# Reading a Helix and Strand Surface: A Nanobody Against a MobA/VirD2-like Nuclease Domain

The target was a MobA/VirD2-like nuclease domain-containing protein from Bacteroidales; the sequence used may be one domain of it. Relatives of this family nick DNA so that mobile genetic elements can be transferred. The binder was a nanobody, a single antibody domain that reaches its target mainly through three loops, CDR1 to CDR3. Every structure and every binding outcome described here was computed by a model; none was measured in a laboratory.

Target sequence: MIAKIIKGSGFRGVINYILDPRKGAELIDSSGVRTDCISHIAQSFIDQTELNPRVSKVVGHISLSFSAQDSSKLSNEWMGQIAREYMEKMGIKDTQYIIRRHFDKEHPHVHIAFNRIDNNGKTISDRNDRSQK

Starting nanobody sequence: QVQLVESGGGLVQAGASLRLSCAASGSLSTVMIIVMGWYRQAPGKQRELVAAIFDGSGKTNYADSVKGRFTISRDRAKNMVYLQMNSLKPEDTAVYYCNFLYFRGTVLENSWGQGTQVTVSS

Here is the predicted structure of the unmutated complex.
Amino acid sequence: MIAKIIKGSGFRGVINYILDPRKGAELIDSSGVRTDCISHIAQSFIDQTELNPRVSKVVGHISLSFSAQDSSKLSNEWMGQIAREYMEKMGIKDTQYIIRRHFDKEHPHVHIAFNRIDNNGKTISDRNDRSQK
Amino acid sequence: QVQLVESGGGLVQAGASLRLSCAASGSLSTVMIIVMGWYRQAPGKQRELVAAIFDGSGKTNYADSVKGRFTISRDRAKNMVYLQMNSLKPEDTAVYYCNFLYFRGTVLENSWGQGTQVTVSS
């Protein structure tokens, strides 16, 4: 099982990737974003970045892959709880996010997109990203 | 490199109580623990989650079959996780395993204990 964390500057690319309907995917959870369509999800993230326009790397993207041995016991709720706990331990709080399960690989996996500009316009630190390398 | 040792299993009558303990050791300061839990496996069945506790939030989850009878708890200072099992039933008979899910660097790993047998006679 592997976590991968990527920082980026554009939400439309990462949201289009995560929400690609060809991946046979399920939305597990969201916070602070409209979820009625892909464009509105991306725009919700983009609008919050205006709280701190100095920051160029506003996108957080986490990929969590689970082992095949655990796959028969992994519910969307269970994976969502693990993803939220991971975000808390990484200091990712009080911000917009989506969590989406993908079915395009043998192993269960989830993708998280989160705004590095939090609900108060502060930047979420990346200091914990190094401890995961 | 997290090692887990269970204890507290045994043979008891229906309606009795047992408390299982899981002692964690090894490289605990170098990992990010996510969730700690108890699983069980009866003969001929798949291993199933019984109870879990999330390290950061303290949130607990229970299998429906054990809600109200079993309680998971922890002692962070002693690196211990406990399962208090009350009102035991014959269908609770299984080998019980402690599991820690944690990150070692970027790798999400499970560590499992050796298991402890719980047998509930009618």

Residues are numbered sequentially along each chain as shown.

The site combined a helical face of the target, running from Trp78 through Gln81, Ile82, Glu85 and Tyr86 to Lys89, with a neighboring strand around Leu64 and Ser65. It therefore offered greasy and aromatic surface edged by charge. In the starting model, the binder's CDR1 and CDR2 covered the helix: Phe54 lay against Trp78 and Ile82, and Asp55 formed a salt bridge with the target's Lys89. CDR3 reached toward Tyr86, Phe66 and the target's first residues. This was the first working design, against which the first candidate was compared.

## 1. Candidate V35F

Candidate V35F behaved as a compromised binder in the predictions. Val35, in CDR1, had rested against the target's Trp78. With Phe35 the model found no trustworthy placement for the binder, so no new contact can be described. The likely problem was size, since phenylalanine is much bulkier than valine. The working design stayed as it was.

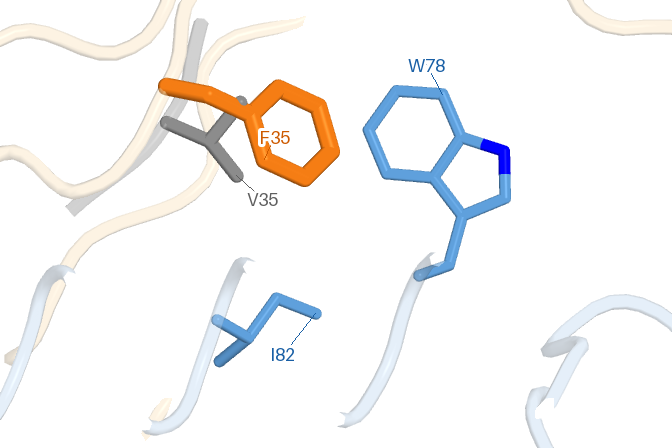
Close-up of V35F near the target's Trp78 and Ile82, with the old side chain in gray, the new one in orange and the target's residues in blue. In every panel, a dashed line is a polar contact in that particular model; the text goes by what most predictions agree on, which may be fewer bonds.

## 2. Candidate N61F

For N61F, predicted binding held steady versus the working design. Asn61, in CDR2, had hydrogen-bonded to the target's Gln81. Phe61 gave up that bond and lay against Glu77, Trp78 and Gln81 instead, while the binder's Thr106 lost its packing on Gln132. Perhaps the new aromatic contact roughly paid for the lost polar one. The substitution was not carried forward.

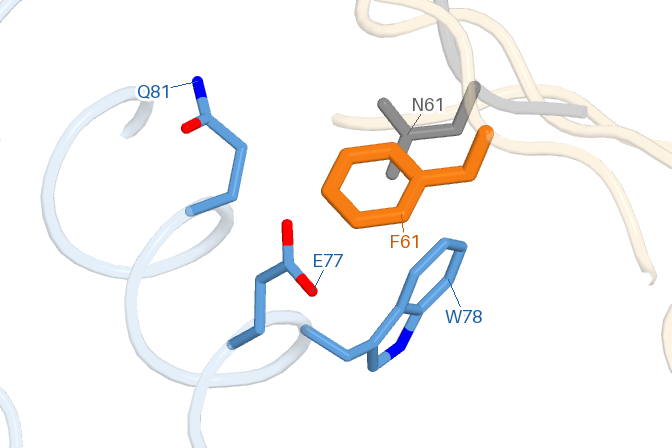
Close-up of N61F with the target's Glu77, Trp78 and Gln81.

## 3. Candidate V107F

After V107F, the binder was predicted to hold on to the target about as tightly as the working design did. Val107, in CDR3, had only grazed the target's Met1; Phe107 made fuller contact with Ile2. A larger hydrophobic side chain gained surface here, but apparently not enough to matter. Val107 was kept.

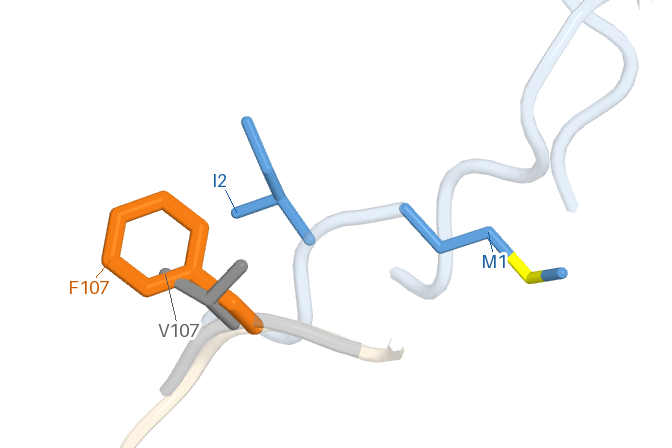
Close-up of V107F with the target's Met1 and Ile2.

## 4. Candidate G56L + L108Y

G56L + L108Y made predicted binding stronger. At position 56, in CDR2, the backbone hydrogen bond to the target's Glu85 survived, and the new leucine side chain added packing on Glu88 and Lys89. At position 108, in CDR3, leucine had packed on Met1 and Phe66, with backbone bonding to Met1. Tyr108 kept the contact with Phe66 and added a hydrogen bond to Asp70, but the contacts with Met1 were gone. Elsewhere, Asn61 lost its bond to Gln81 and Leu101 its packing on Ile82.

The new contacts plausibly outweighed the lost ones, but the two substitutions arrived together, so the gain cannot be assigned to either. Both were carried forward into a new working design.

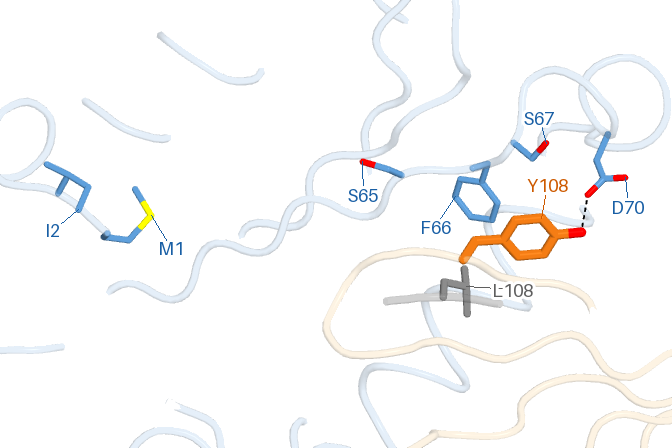
Close-up of L108Y with the target's Met1, Ile2, Ser65, Phe66, Ser67 and Asp70.

## 5. Candidate F103W

As a result of F103W, predicted affinity toward the target was lost, and by a large margin. Phe103, in CDR3, had sat among the target's Leu64, Ile82 and Tyr86. With Trp103 the model offered no dependable pose. Tryptophan is also aromatic but larger, which suggests that this spot had little room to spare. Phe103 was retained.

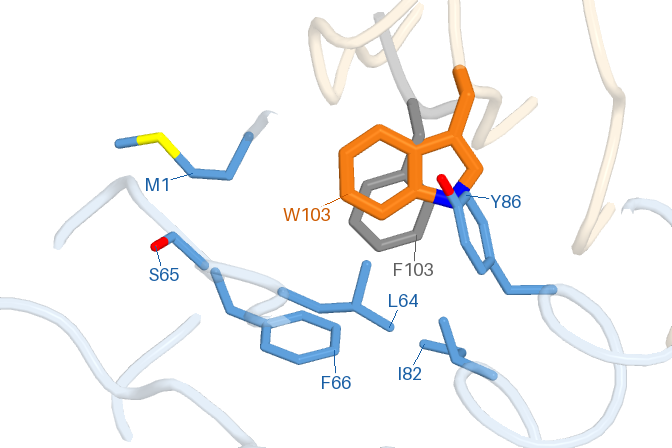
Close-up of F103W with the target's Met1, Leu64, Ser65, Phe66, Ile82 and Tyr86.

## 6. Candidate F103N

It was F103N whose consequences were computed next: predicted binding worsened greatly. The same Phe103, set against Leu64, Ile82 and Tyr86, was replaced by a smaller, polar asparagine, and again no reliable pose emerged. A polar side chain is probably a poor partner for such hydrophobic surroundings. The working design was unchanged.

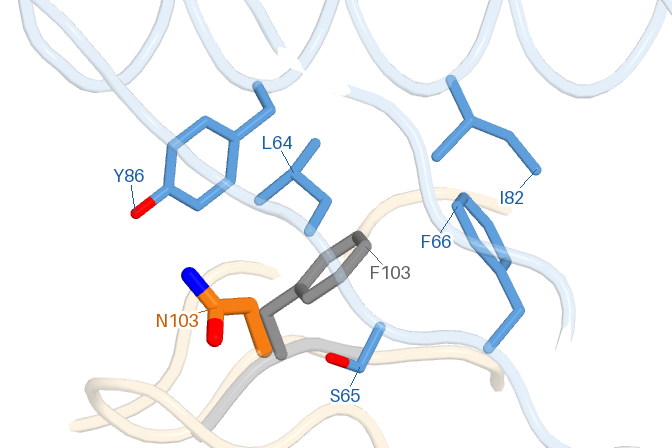
F103N laid onto the earlier design's pose, with the target's Leu64, Ser65, Phe66, Ile82 and Tyr86.

## 7. Candidate I34L

Candidate I34L behaved as a severely compromised binder in the predictions. Ile34, in CDR1, had packed on the target's Ile82 and Glu85. Leu34 left the model without a credible placement. The two side chains match in size and are both hydrophobic, so neither property accounts for the drop. Their different branching may matter, but the contacts do not show how. Ile34 stayed.

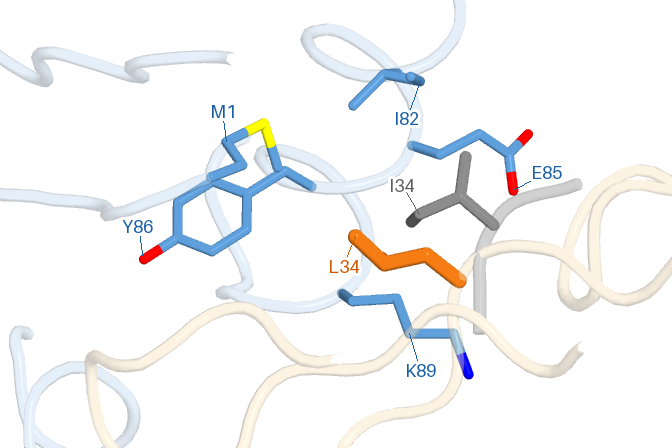
Close-up of I34L with the target's Met1, Ile82, Glu85, Tyr86 and Lys89.

## 8. Candidate F54H + N61T

For F54H + N61T, predicted binding deteriorated sharply versus the working design. Both positions lie in CDR2. Phe54 had spread over Trp78, Gln81, Ile82 and Glu85, while Asn61 touched Trp78. Neither His54 nor Thr61 could be placed with confidence. Exchanging a broad hydrophobic ring for a more polar one is a plausible cause, but the substitutions were never separated, so the blame remains shared. Neither was kept.

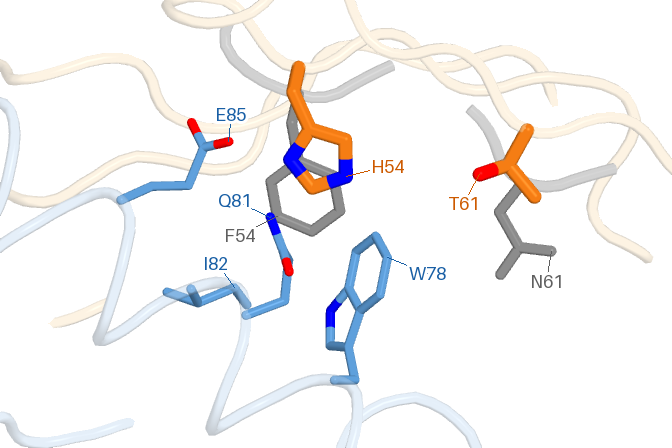
Close-up of F54H + N61T with the target's Trp78, Gln81, Ile82 and Glu85.

## 9. Candidate F103M

After F103M, the binder was predicted to hold on to the target far more loosely than the working design did. Methionine is hydrophobic, like the Phe103 it replaced beside Leu64, Ile82 and Tyr86, but it is not aromatic. Once more no convincing pose resulted. Hydrophobicity alone was apparently insufficient here, and Phe103 remained in place.

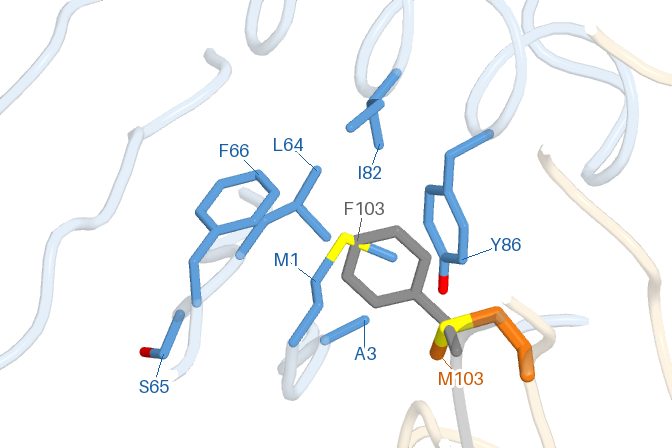
Close-up of F103M with the target's Met1, Ala3, Leu64, Ser65, Phe66, Ile82 and Tyr86.

## 10. Candidate L56S

L56S made predicted binding weaker. Ser56 preserved the backbone hydrogen bond to the target's Glu85 but lost the leucine's packing on Glu88 and Lys89. Elsewhere, Tyr108 lost its contact with Phe66, and the binder's Lys59 came close to Arg84, a pairing of like charges. The small, polar serine probably covered too little of the helix. Leu56 was kept.

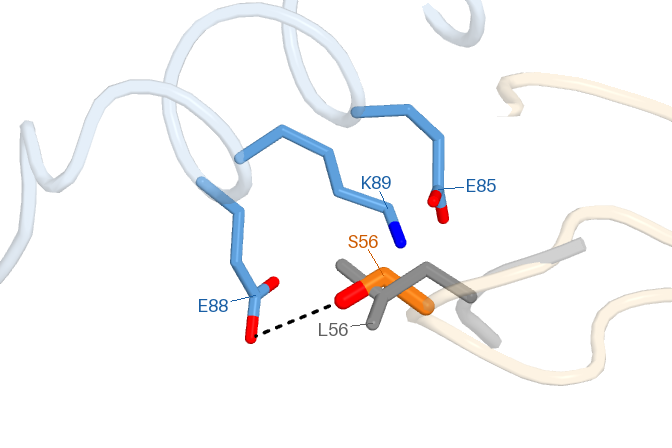
Close-up of L56S with the target's Glu85, Glu88 and Lys89.

## 11. Candidate K59I

As a result of K59I, predicted affinity toward the target was gained. Position 59, in CDR2, made only a glancing contact with the target's Gln81, both as lysine and as isoleucine, so the contacts do not explain the improvement. One tentative reading is that removing a positive charge helped, because Lys59 had approached the target's Arg84 in some of the earlier models. The substitution joined the working design.

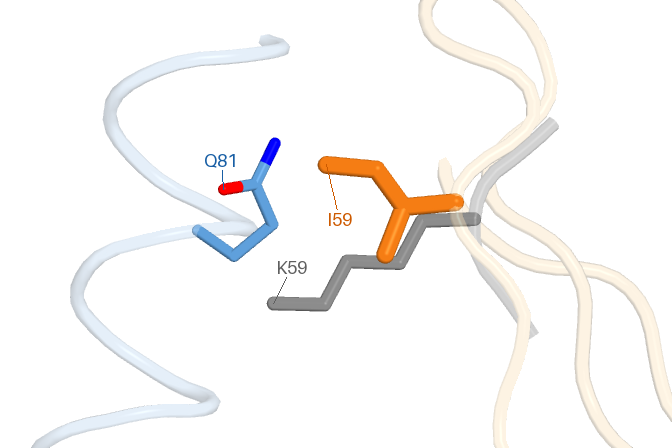
Close-up of K59I with the target's Gln81.

## 12. Candidate L56I

It was L56I whose consequences were computed next: predicted binding worsened. Ile56 kept the backbone hydrogen bond to Glu85 and the packing on Glu88 and Lys89, but no longer packed on Glu85. Isoleucine is as large and as hydrophobic as leucine, so the difference may lie in shape, with this one lost contact as the only visible sign. Leu56 stayed in the working design.

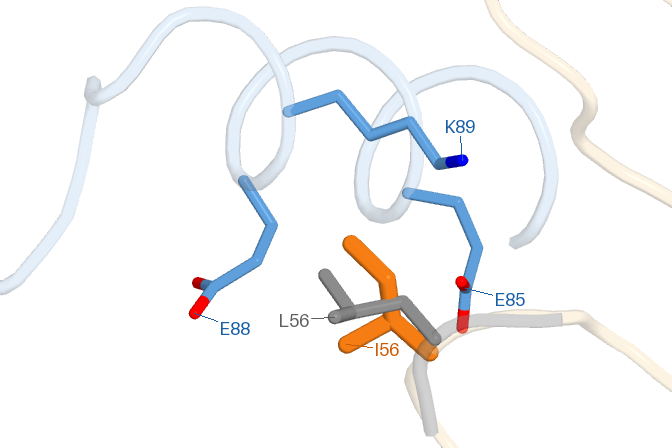
Close-up of L56I with the target's Glu85, Glu88 and Lys89.

## 13. Candidate L56D

Candidate L56D behaved as a badly compromised binder in the predictions. The backbone bond to Glu85 persisted, and Asp56 still packed on Glu85 and Lys89. The neighboring Asp55 even gained a backbone bond to Glu85. However, the new negative charge sat close to two of the target's own, Glu85 and Glu88, and repulsion between them is the likely reason for the large loss. Leu56 was retained.

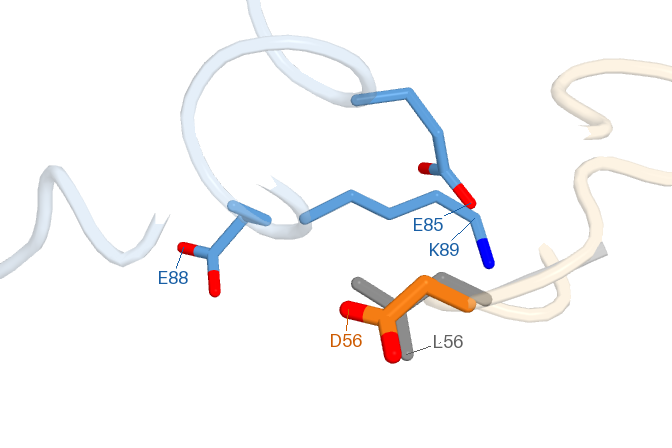
Close-up of L56D with the target's Glu85, Glu88 and Lys89.

## 14. Candidate V35W

For V35W, predicted binding deteriorated heavily versus the working design. Unlike Phe35, Trp35 was given a definite pose, and it still packed on the target's Trp78, as Val35 had. Tyr108 even gained packing and hydrogen bonds with Ser67. The listed contacts therefore do not explain the loss, although excess bulk would be consistent with both aromatic replacements tried here. Val35 was kept.

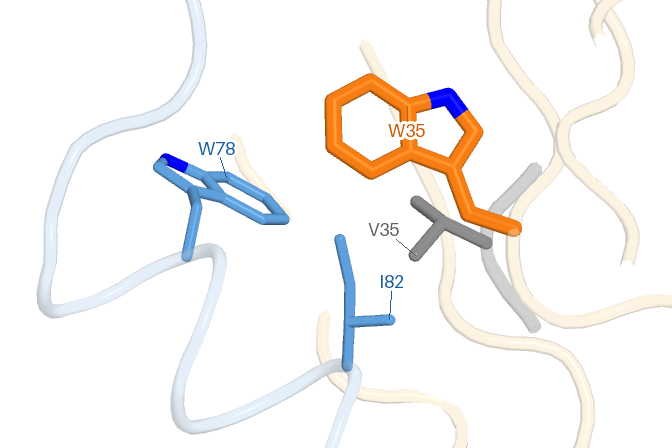
Close-up of V35W with the target's Trp78 and Ile82.

## 15. Candidate N110Q

After N110Q, the binder was predicted to hold on to the target more tightly than the working design did. Asn110, in CDR3, had barely met the target's Asp70, whereas Gln110 hydrogen-bonded to it. Glutamine carries the same amide group on a longer side chain, which probably provided the needed reach. Asp55 also gained a backbone bond to Glu85. The substitution was carried forward.

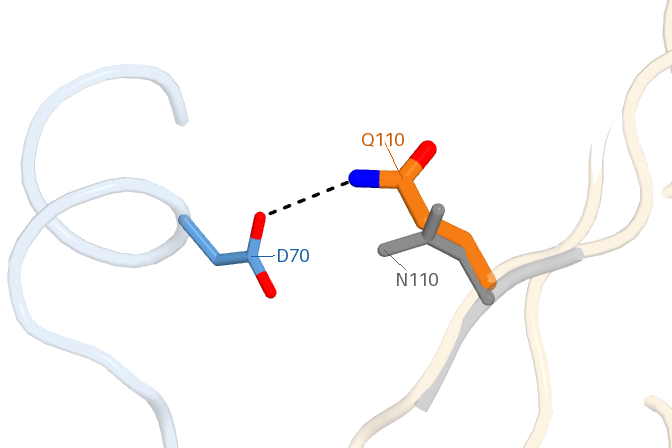
Close-up of N110Q with the target's Asp70.

## The final design

The best design overall was the last working design, which combined G56L, L108Y, K59I and N110Q. It was predicted to bind far better than the starting nanobody, and its modelled interface was a confident one.

Final nanobody sequence: QVQLVESGGGLVQAGASLRLSCAASGSLSTVMIIVMGWYRQAPGKQRELVAAIFDLSGITNYADSVKGRFTISRDRAKNMVYLQMNSLKPEDTAVYYCNFLYFRGTVYEQSWGQGTQVTVSS

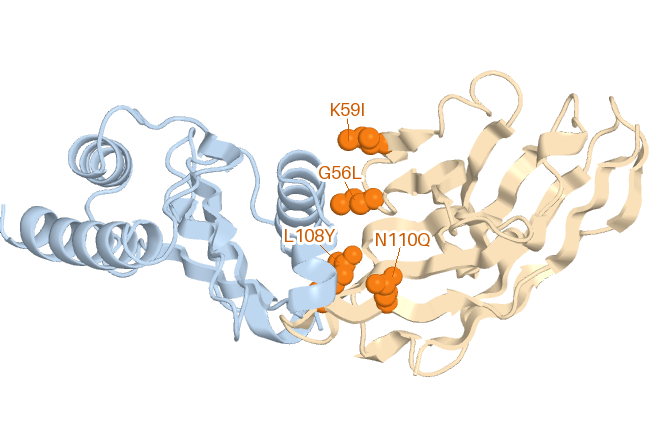
The whole final complex, with the target in pale blue, the binder in pale orange and the side chains that differ from the start as orange spheres.

## What this target wants from a binder

The predictions favor a hydrophobic core with a few well-placed polar contacts at its edge. Position 103 carried much of the interface and called for phenylalanine: a larger aromatic, a polar residue and a flexible hydrophobic one all failed badly beside Leu64, Ile82 and Tyr86. In CDR1, position 34 favored isoleucine even over leucine, and position 35 favored the compact valine over bulky aromatics against Trp78.

On the helix, position 56 favored leucine over serine, isoleucine and, most strongly, aspartate. An acid there is best avoided, because Glu85 and Glu88 are close by. A broad hydrophobic ring at position 54 looks valuable over Trp78 and Ile82, but its only replacement was tested alongside a second change. Position 59 favored isoleucine over lysine, for reasons that remain uncertain.

Near Asp70, glutamine at position 110 was favored over the shorter asparagine. Tyrosine at 108 also reached this acid, although its benefit was never separated from that of Leu56. Positions 61 and 107 each accepted phenylalanine in the starting design without clear gain or loss, so they seem less promising places to seek improvement.